# Substitutions in a helical minibinder against an RsbRD N-terminal domain protein

The target is an RsbT co-antagonist protein RsbRD N-terminal domain-containing protein from Desulfovibrionaceae.

Target sequence: MHLIDLLRENREAVLERWFDLIVKTYPGLSSMFLHKKHRWGNPVGTNIDGAIAGLFDELLKDEAGEDLAPLIDTVVRIRTVQDYSPSEAVAILIFIKHVVREQFAKQIDAGEVPVSEVLQFESRVDTMMLVAFDIYTKCRNQLFELRLEDFKRHFSGVLRKKGITVDYPKFE

Starting binder sequence: MSLVERLEEKIERMQENFDEFIEFANKKIKKIEDGEDEDKAIKEIIEGLEYFEKNFKYDIQEFKKILREMREEMQ

Backbone model:
């Protein structure tokens, strides 16, 4: 049997388990994500559900997954704003490898699912991880630039109140 | 140390360096507001900004290098 067909047939179970691993691994987030009665005040949980569903569907396409970058950006940008480490921000992509191995262990152990198909799927996930690290570093750099510009505006404001003029910080 | 760990360490160090710079610079802003050593405090903030921005550009190049090495390991 083909791994892709098993993934399609079990889409809801795989996505539910994937989401559970994400929430359980990051306990500080679990309280924010699990309170559905506060959904308008918890956009992070809602966005993660949609993003992992999109990532899952993209992973199942025969194509190279050319549209992965926007979906990965959604997931990584949320976690970058929450000040997670690079490993924590992209670890959610690794969890799908664990879910697949866990969910279909019987079929893999019995030789009903070829190991080569599992390795091919995991290679596609690894490619997603490289894209995610690239996006994470860009988001983090942008965050630092914004914070530095905020400081420069504060500094310029203090100098203006004192009637002091300097050439350098206003132009950097 | 793995490439992921190197990336993680670089980002954490940059966060620490940024926080240290901001704390230093805010102390100097307080001196300017109080009228204490204004010229010296301004100079120290400007020099600190130049130093931090130079290091930030260097860190961006290091991130690109680590990501290139990750791609090469996957080939």
């Amino acid at each position: 049997m083909h791994l892709i067909d098993l993934l399609r047939e079990n889409r809801e179970a795989v996505l539910e388990r994937w989401f559970d691993l994400i929430v359980k691994t990051y306990p500080g987030l679990s309280s924010m994500f699990l309170h559905k009665k506060h959904r308008w005040g918890n956009p992070v949980g809602t966005n993660i559900d949609g993003a992992i569903a999109g990532l899952f569907d993209e992973l199942l396409k025969d194509e190279a997954g050319e549209d992965l970058a926007p979906l990965i950006d959604t997931v990584v940008r949320i976690r970058t704003v929450q000040d997670y480490s690079p490993s924590e921000a992209v670890a959610i992509l690794i969890f799908i490898k664990h879910v697949v191995r866990e969910q279909f262990a019987k079929q893999i152990d019995a030789g009903e699912v070829p190991v080569s198909e599992v390795l091919q799927f995991e290679s596609r996930v690894d490619t997603m991880m490289l894209v995610a690290f690239d996006i994470y570093t860009k988001c983090r750099n942008q965050l630092f630039e914004l914070r530095l510009e905020d400081f420069k505006r504060h500094f310029s404001g203090v100098l203006r109140k004192k009637g002091i003029t300097v050439d350098y910080p206003k132009f950097e | 140390m793995s490439l992921v760990e190197r990336l993680e360490e670089k980002i954490e160090r940059m966060q620490e360096n940024f926080d240290e710079f901001i704390e230093f610079a805010n102390k100097k802003i307080k001196k300017i507001e109080d009228g204490e050593d204004e010229d010296k405090a301004i100079k120290e903030i400007i020099e600190g900004l130049e130093y931090f921005e130079k290091n930030f550009k260097y860190d961006i190049q290091e991130f690109k290098k680590i990501l290139r090495e990750m791609r090469e390991e996957m080939q």

The binder lays two helices along a mostly helical site that includes target Ser85 to Ser87 and a long strip from Ser123 to Tyr168. Residues numbered up to 75 below are the binder's, and all higher numbers are the target's. Every structure and binding outcome here is computed, and none is measured.

## 1. I32H and I60E

Binder Ile32 rests on target Leu159, and Ile60 on Asn141. With both substitutions, predicted binding drops. His32 contacts Lys162 instead, Glu60 only grazes Asn141, and the binder loses the Glu38 salt bridge to Lys162 along with packing on Ile164 and Tyr168. Polar side chains may fill these positions less well than isoleucine.

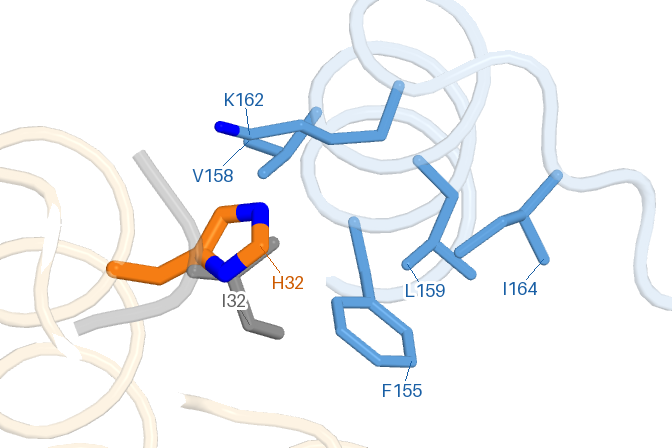
I32H beside target Val158, Leu159 and Lys162, with the old side chain gray, the new one orange and target residues blue. Dashes in these pictures mark polar contacts in a single prediction; the text follows the consensus of the predictions, so the two can differ.

## 2. I32R and E50A

Binder Ile32 again starts on target Leu159, while Glu50 lies against Tyr168. By the model's reckoning, this mutant binds more weakly than the working design. Arg32 shifts to Val158, and Ala50 makes no lasting contact. Both position 32 mutants lose packing on Leu159, Ile164 and Tyr168, suggesting that isoleucine helps seat this end, although neither isolates it.

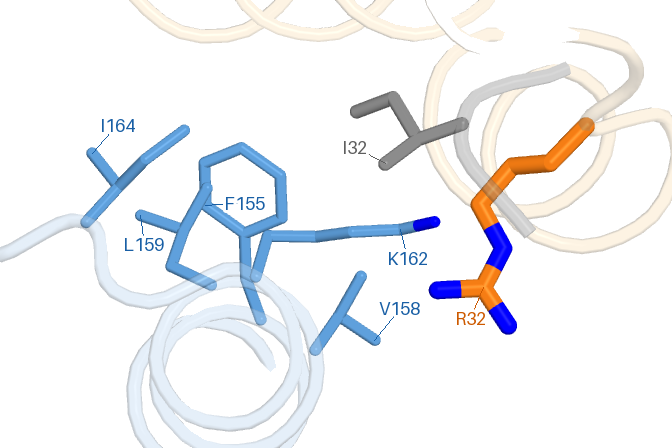
I32R beside target Val158, Leu159 and Lys162.

## 3. I11F and F18M

Binder Ile11 touches target Pro86 and Tyr136, and Phe18 touches Phe144, Arg147 and Leu148. The predicted verdict on binding is favorable, and both substitutions enter the working design. Phe11 keeps the old partners and adds Thr137 and Arg140, while Met18 gives up Leu148. The ring plausibly fills more of this surface, though Met18 or a new salt bridge from Arg71 to Asp134 may contribute.

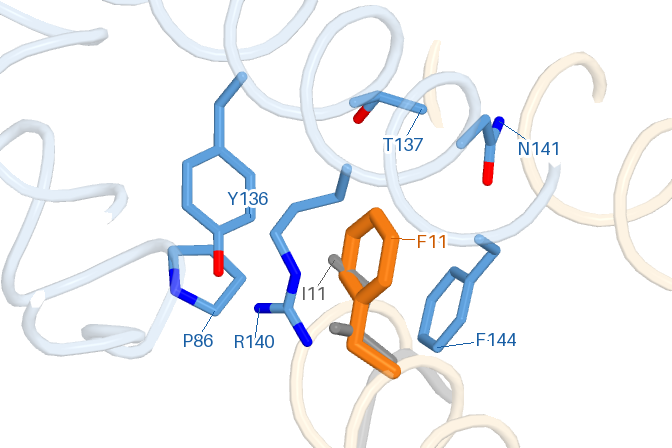
I11F among target Pro86, Tyr136, Thr137 and Arg140.

## 4. E53G and M74I

Binder Glu53 packs against target Leu148, pairs with Lys152 and hydrogen-bonds to Tyr168. Met74 covers Asp126 and Leu130. In the computation, the pair appears neutral and is not retained. Gly53 merely brushes Phe171, while Ile74 keeps both partners. The contacts do not clearly explain why losing the glutamate's interactions is tolerated.

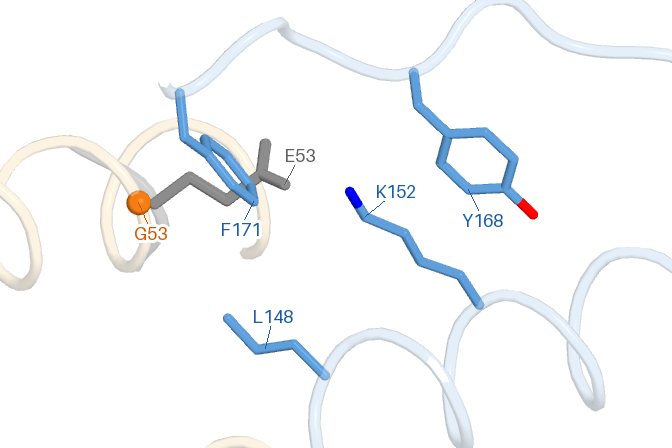
E53G near target Leu148, Lys152, Tyr168 and Phe171.

## 5. E8D and M74H

Binder Glu8 lies on target Ser85 and Pro86 and hydrogen-bonds to the side chain and backbone of Ser87. Met74 still covers Asp126 and Leu130. Predicted binding rises, and both substitutions carry forward. Asp8 preserves the hydrogen bonds and packs on Pro86 and Ser87, while His74 adds a hydrogen bond to Thr127. A shorter acid may fit more snugly, and histidine supplies a polar group that methionine lacks.

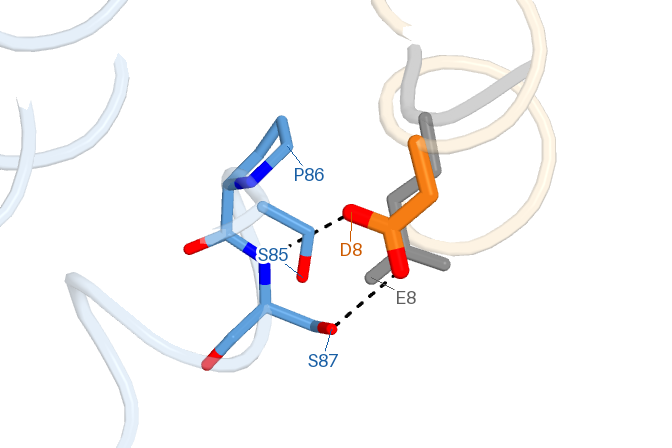
E8D beside target Ser85, Pro86 and Ser87.

## 6. D8E and R71S

Binder Asp8 is bonded to target Ser87, whereas Arg71 now only skims Leu130 and Asp134. The model rates this mutant a weaker binder than the working design. Glu8 returns to its earlier contacts, and Ser71 scarcely reaches Leu130. The result fits a preference for aspartate, but removing a positive charge near Asp134 could also matter.

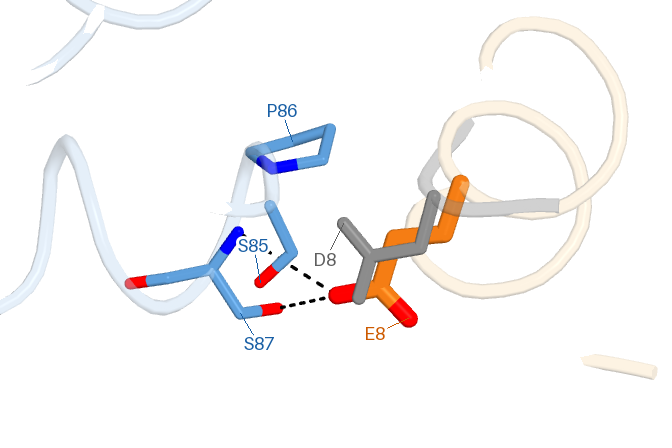
D8E beside target Ser85, Pro86 and Ser87.

## 7. D8Y and M14S

Binder Asp8 holds target Ser87, and Met14 sits against Phe144. For this pair, the computed binding verdict is unfavorable. Tyr8 reaches Phe133 but forfeits both hydrogen bonds to Ser87, and Ser14 makes only glancing contact with Arg140 and Phe144. Either the lost bonds or the reduced cover on Phe144 could be responsible.

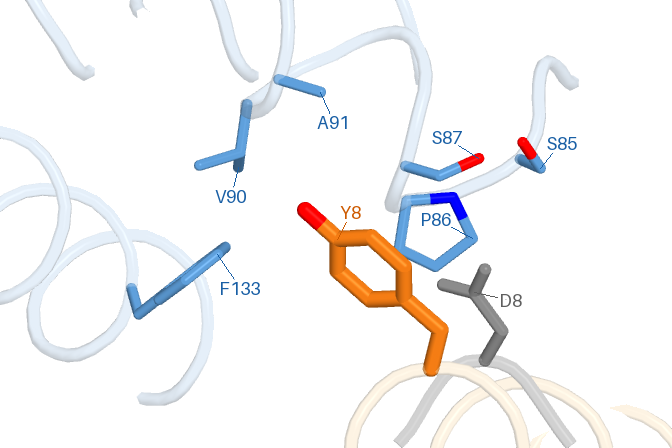
D8Y near target Pro86, Ser87 and Phe133.

## 8. N17K and I42A

Binder Asn17 has no persistent target partner, while Ile42 nestles against Leu159 and Ile164. The substitutions appear neutral for predicted binding and are not kept. Lys17 likewise stays clear of the target, and Ala42 only brushes the hydrophobic patch. Bulk at position 42 therefore seems dispensable.

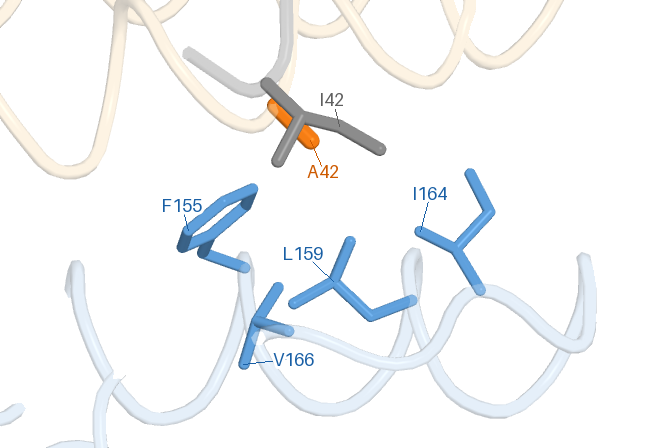
I42A near target Phe155, Leu159, Ile164 and Val166.

## 9. A25G and I29V

Binder Ala25 meets target Phe151, and Ile29 spans Phe151, His154, Phe155 and Val158. Modelled binding stays level, so the working design stands. Gly25 nearly loses Phe151, but Val29 retains all of isoleucine's partners. A smaller branched side chain seems sufficient here.

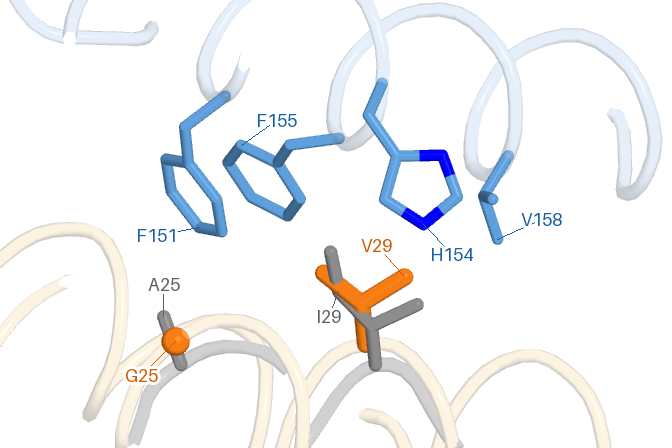
I29V and A25G beside target Phe151, His154, Phe155 and Val158.

## 10. A25V and G35L

Binder Ala25 faces target Phe151, and Gly35, in the loop between the helices, lightly touches Lys162. This mutant is predicted to bind less well than the working design. Val25 stays on Phe151 and Leu35 packs on Lys162, but Ile29 loses His154 and Glu53 loses Leu148. Valine may crowd the interface, or the turn may need glycine's flexibility.

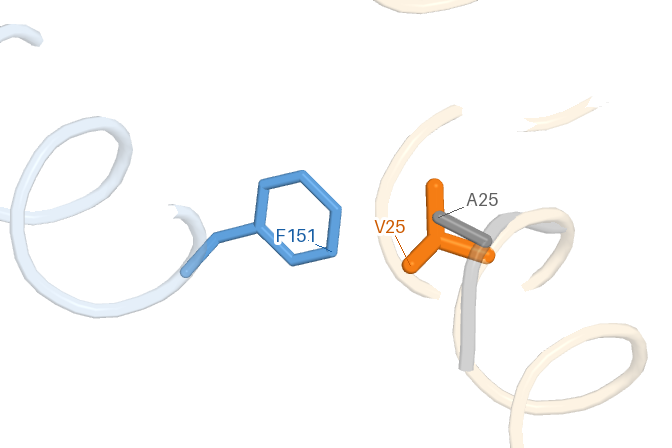
A25V against target Phe151.

## 11. I29V and F63Q

Binder Ile29 lies across target Phe151, His154, Phe155 and Val158, and Phe63 across Thr137 and Asn141. The model's verdict on binding is favorable, and both substitutions join the working design. Val29 lets go of Phe155, while Gln63 hydrogen-bonds to Asn141. An amide is a natural partner for asparagine, and I29V was part of a neutral pair earlier, so Gln63 is the likelier contributor, though it is not tested alone.

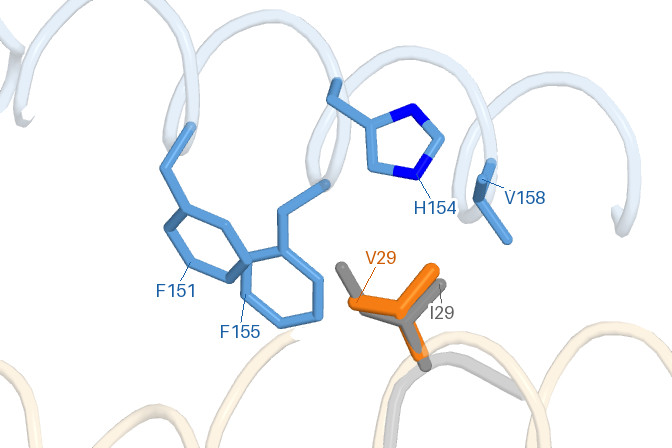
I29V beside target Phe151, His154, Phe155 and Val158.

## 12. D8E and F11V

Binder Asp8 bonds to target Ser87, and Phe11 contacts Pro86, Tyr136, Thr137, Arg140 and Phe144. In the prediction, these substitutions appear to compromise binding. Glu8 keeps the hydrogen bonds, but Val11 reaches only Tyr136 and Arg140. The shrunken footprint is a plausible cause, although D8E also features in the weaker mutant 6.

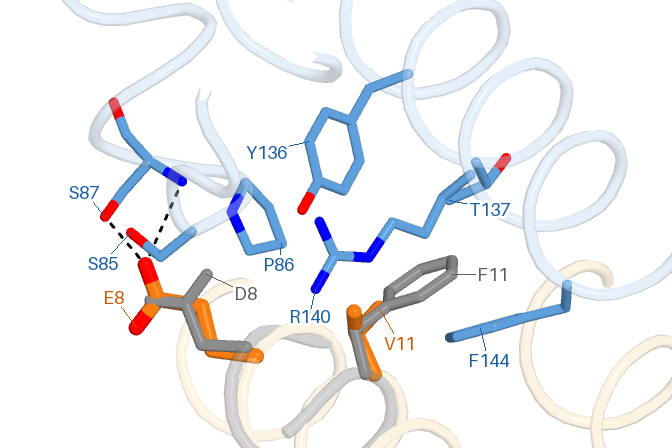
F11V and D8E near target Pro86, Ser87, Tyr136, Arg140 and Phe144.

## 13. D19F and F52W

Binder Asp19 forms a salt bridge with target Arg147, and Phe52 leans on Leu148. Predicted binding holds steady, and neither substitution is adopted. Phe19 finds no stable partner, and Trp52 still packs only on Leu148. The salt bridge seems to matter little, and the larger ring reaches nothing new.

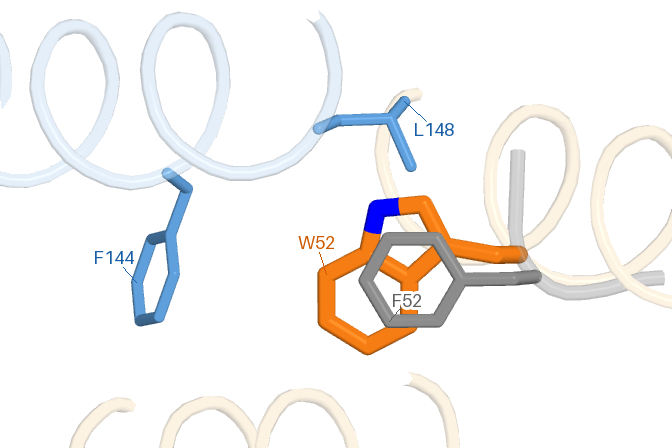
F52W beside target Phe144 and Leu148.

## 14. E33M and F56Y

Binder Glu33 touches target Val158, while Phe56 rests on Phe144 and Glu145. By the model's estimate, this mutant binds about as well as the working design, which is retained. Met33 stays on Val158, and Tyr56 adds hydrogen bonds to Glu145 and the Asn141 backbone. These may only repay the cost of taking the hydroxyl out of water.

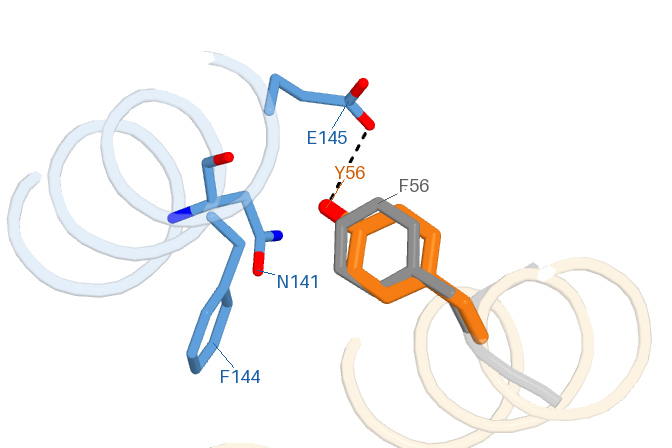
F56Y beside target Asn141, Phe144 and Glu145.

## 15. A25G and E38R

Binder Ala25 contacts target Phe151, and Glu38 pairs with Lys162. The computed binding verdict is neutral, leaving the working design unchanged. Gly25 again barely reaches Phe151, and Arg38 trades the salt bridge for packing on Ile164. This peripheral charge pair seems replaceable.

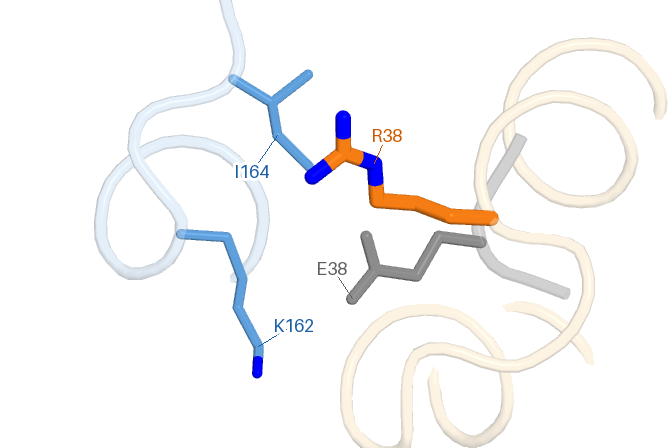
E38R near target Lys162 and Ile164.

## What the predictions favor

The best design is mutant 11, carrying E8D, I11F, F18M, I29V, F63Q and M74H. It is predicted to bind far better than the starting design, with a confidently modelled interface.

Final binder sequence: MSLVERLDEKFERMQENMDEFIEFANKKVKKIEDGEDEDKAIKEIIEGLEYFEKNFKYDIQEQKKILREMREEHQ

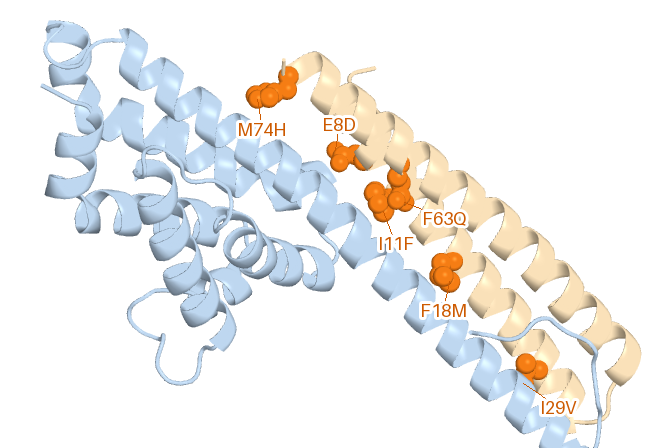
The final complex, with the target pale blue, the binder pale orange and side chains that differ from the start as orange spheres.

Because the substitutions come in pairs, individual preferences remain inferences. The predictions favor a short acid at binder position 8 to bond with target Ser87, and an aromatic ring at 11 to fill the surface from Pro86 to Phe144. Polar partners appear to suit the target's polar spots, with Gln63 facing Asn141 and His74 facing Thr127.

Hydrophobic packing carries much of the remaining modelled interface. Binder Met14, Met18 and Phe56 cover target Phe144, while Val29, Ile32, Ile45, Ile46 and Leu49 line the stretch from Phe151 to Tyr168. Bulk at 42 and the salt bridges from 19, 38 and 53 appear optional.

The predictions argue against histidine or arginine at 32, glutamate or tyrosine at 8, smaller side chains at 11 and 14, and added bulk at 25 or loop position 35. Glu60, Ala50 and Ser71 likewise occur only in mutants predicted to bind more weakly.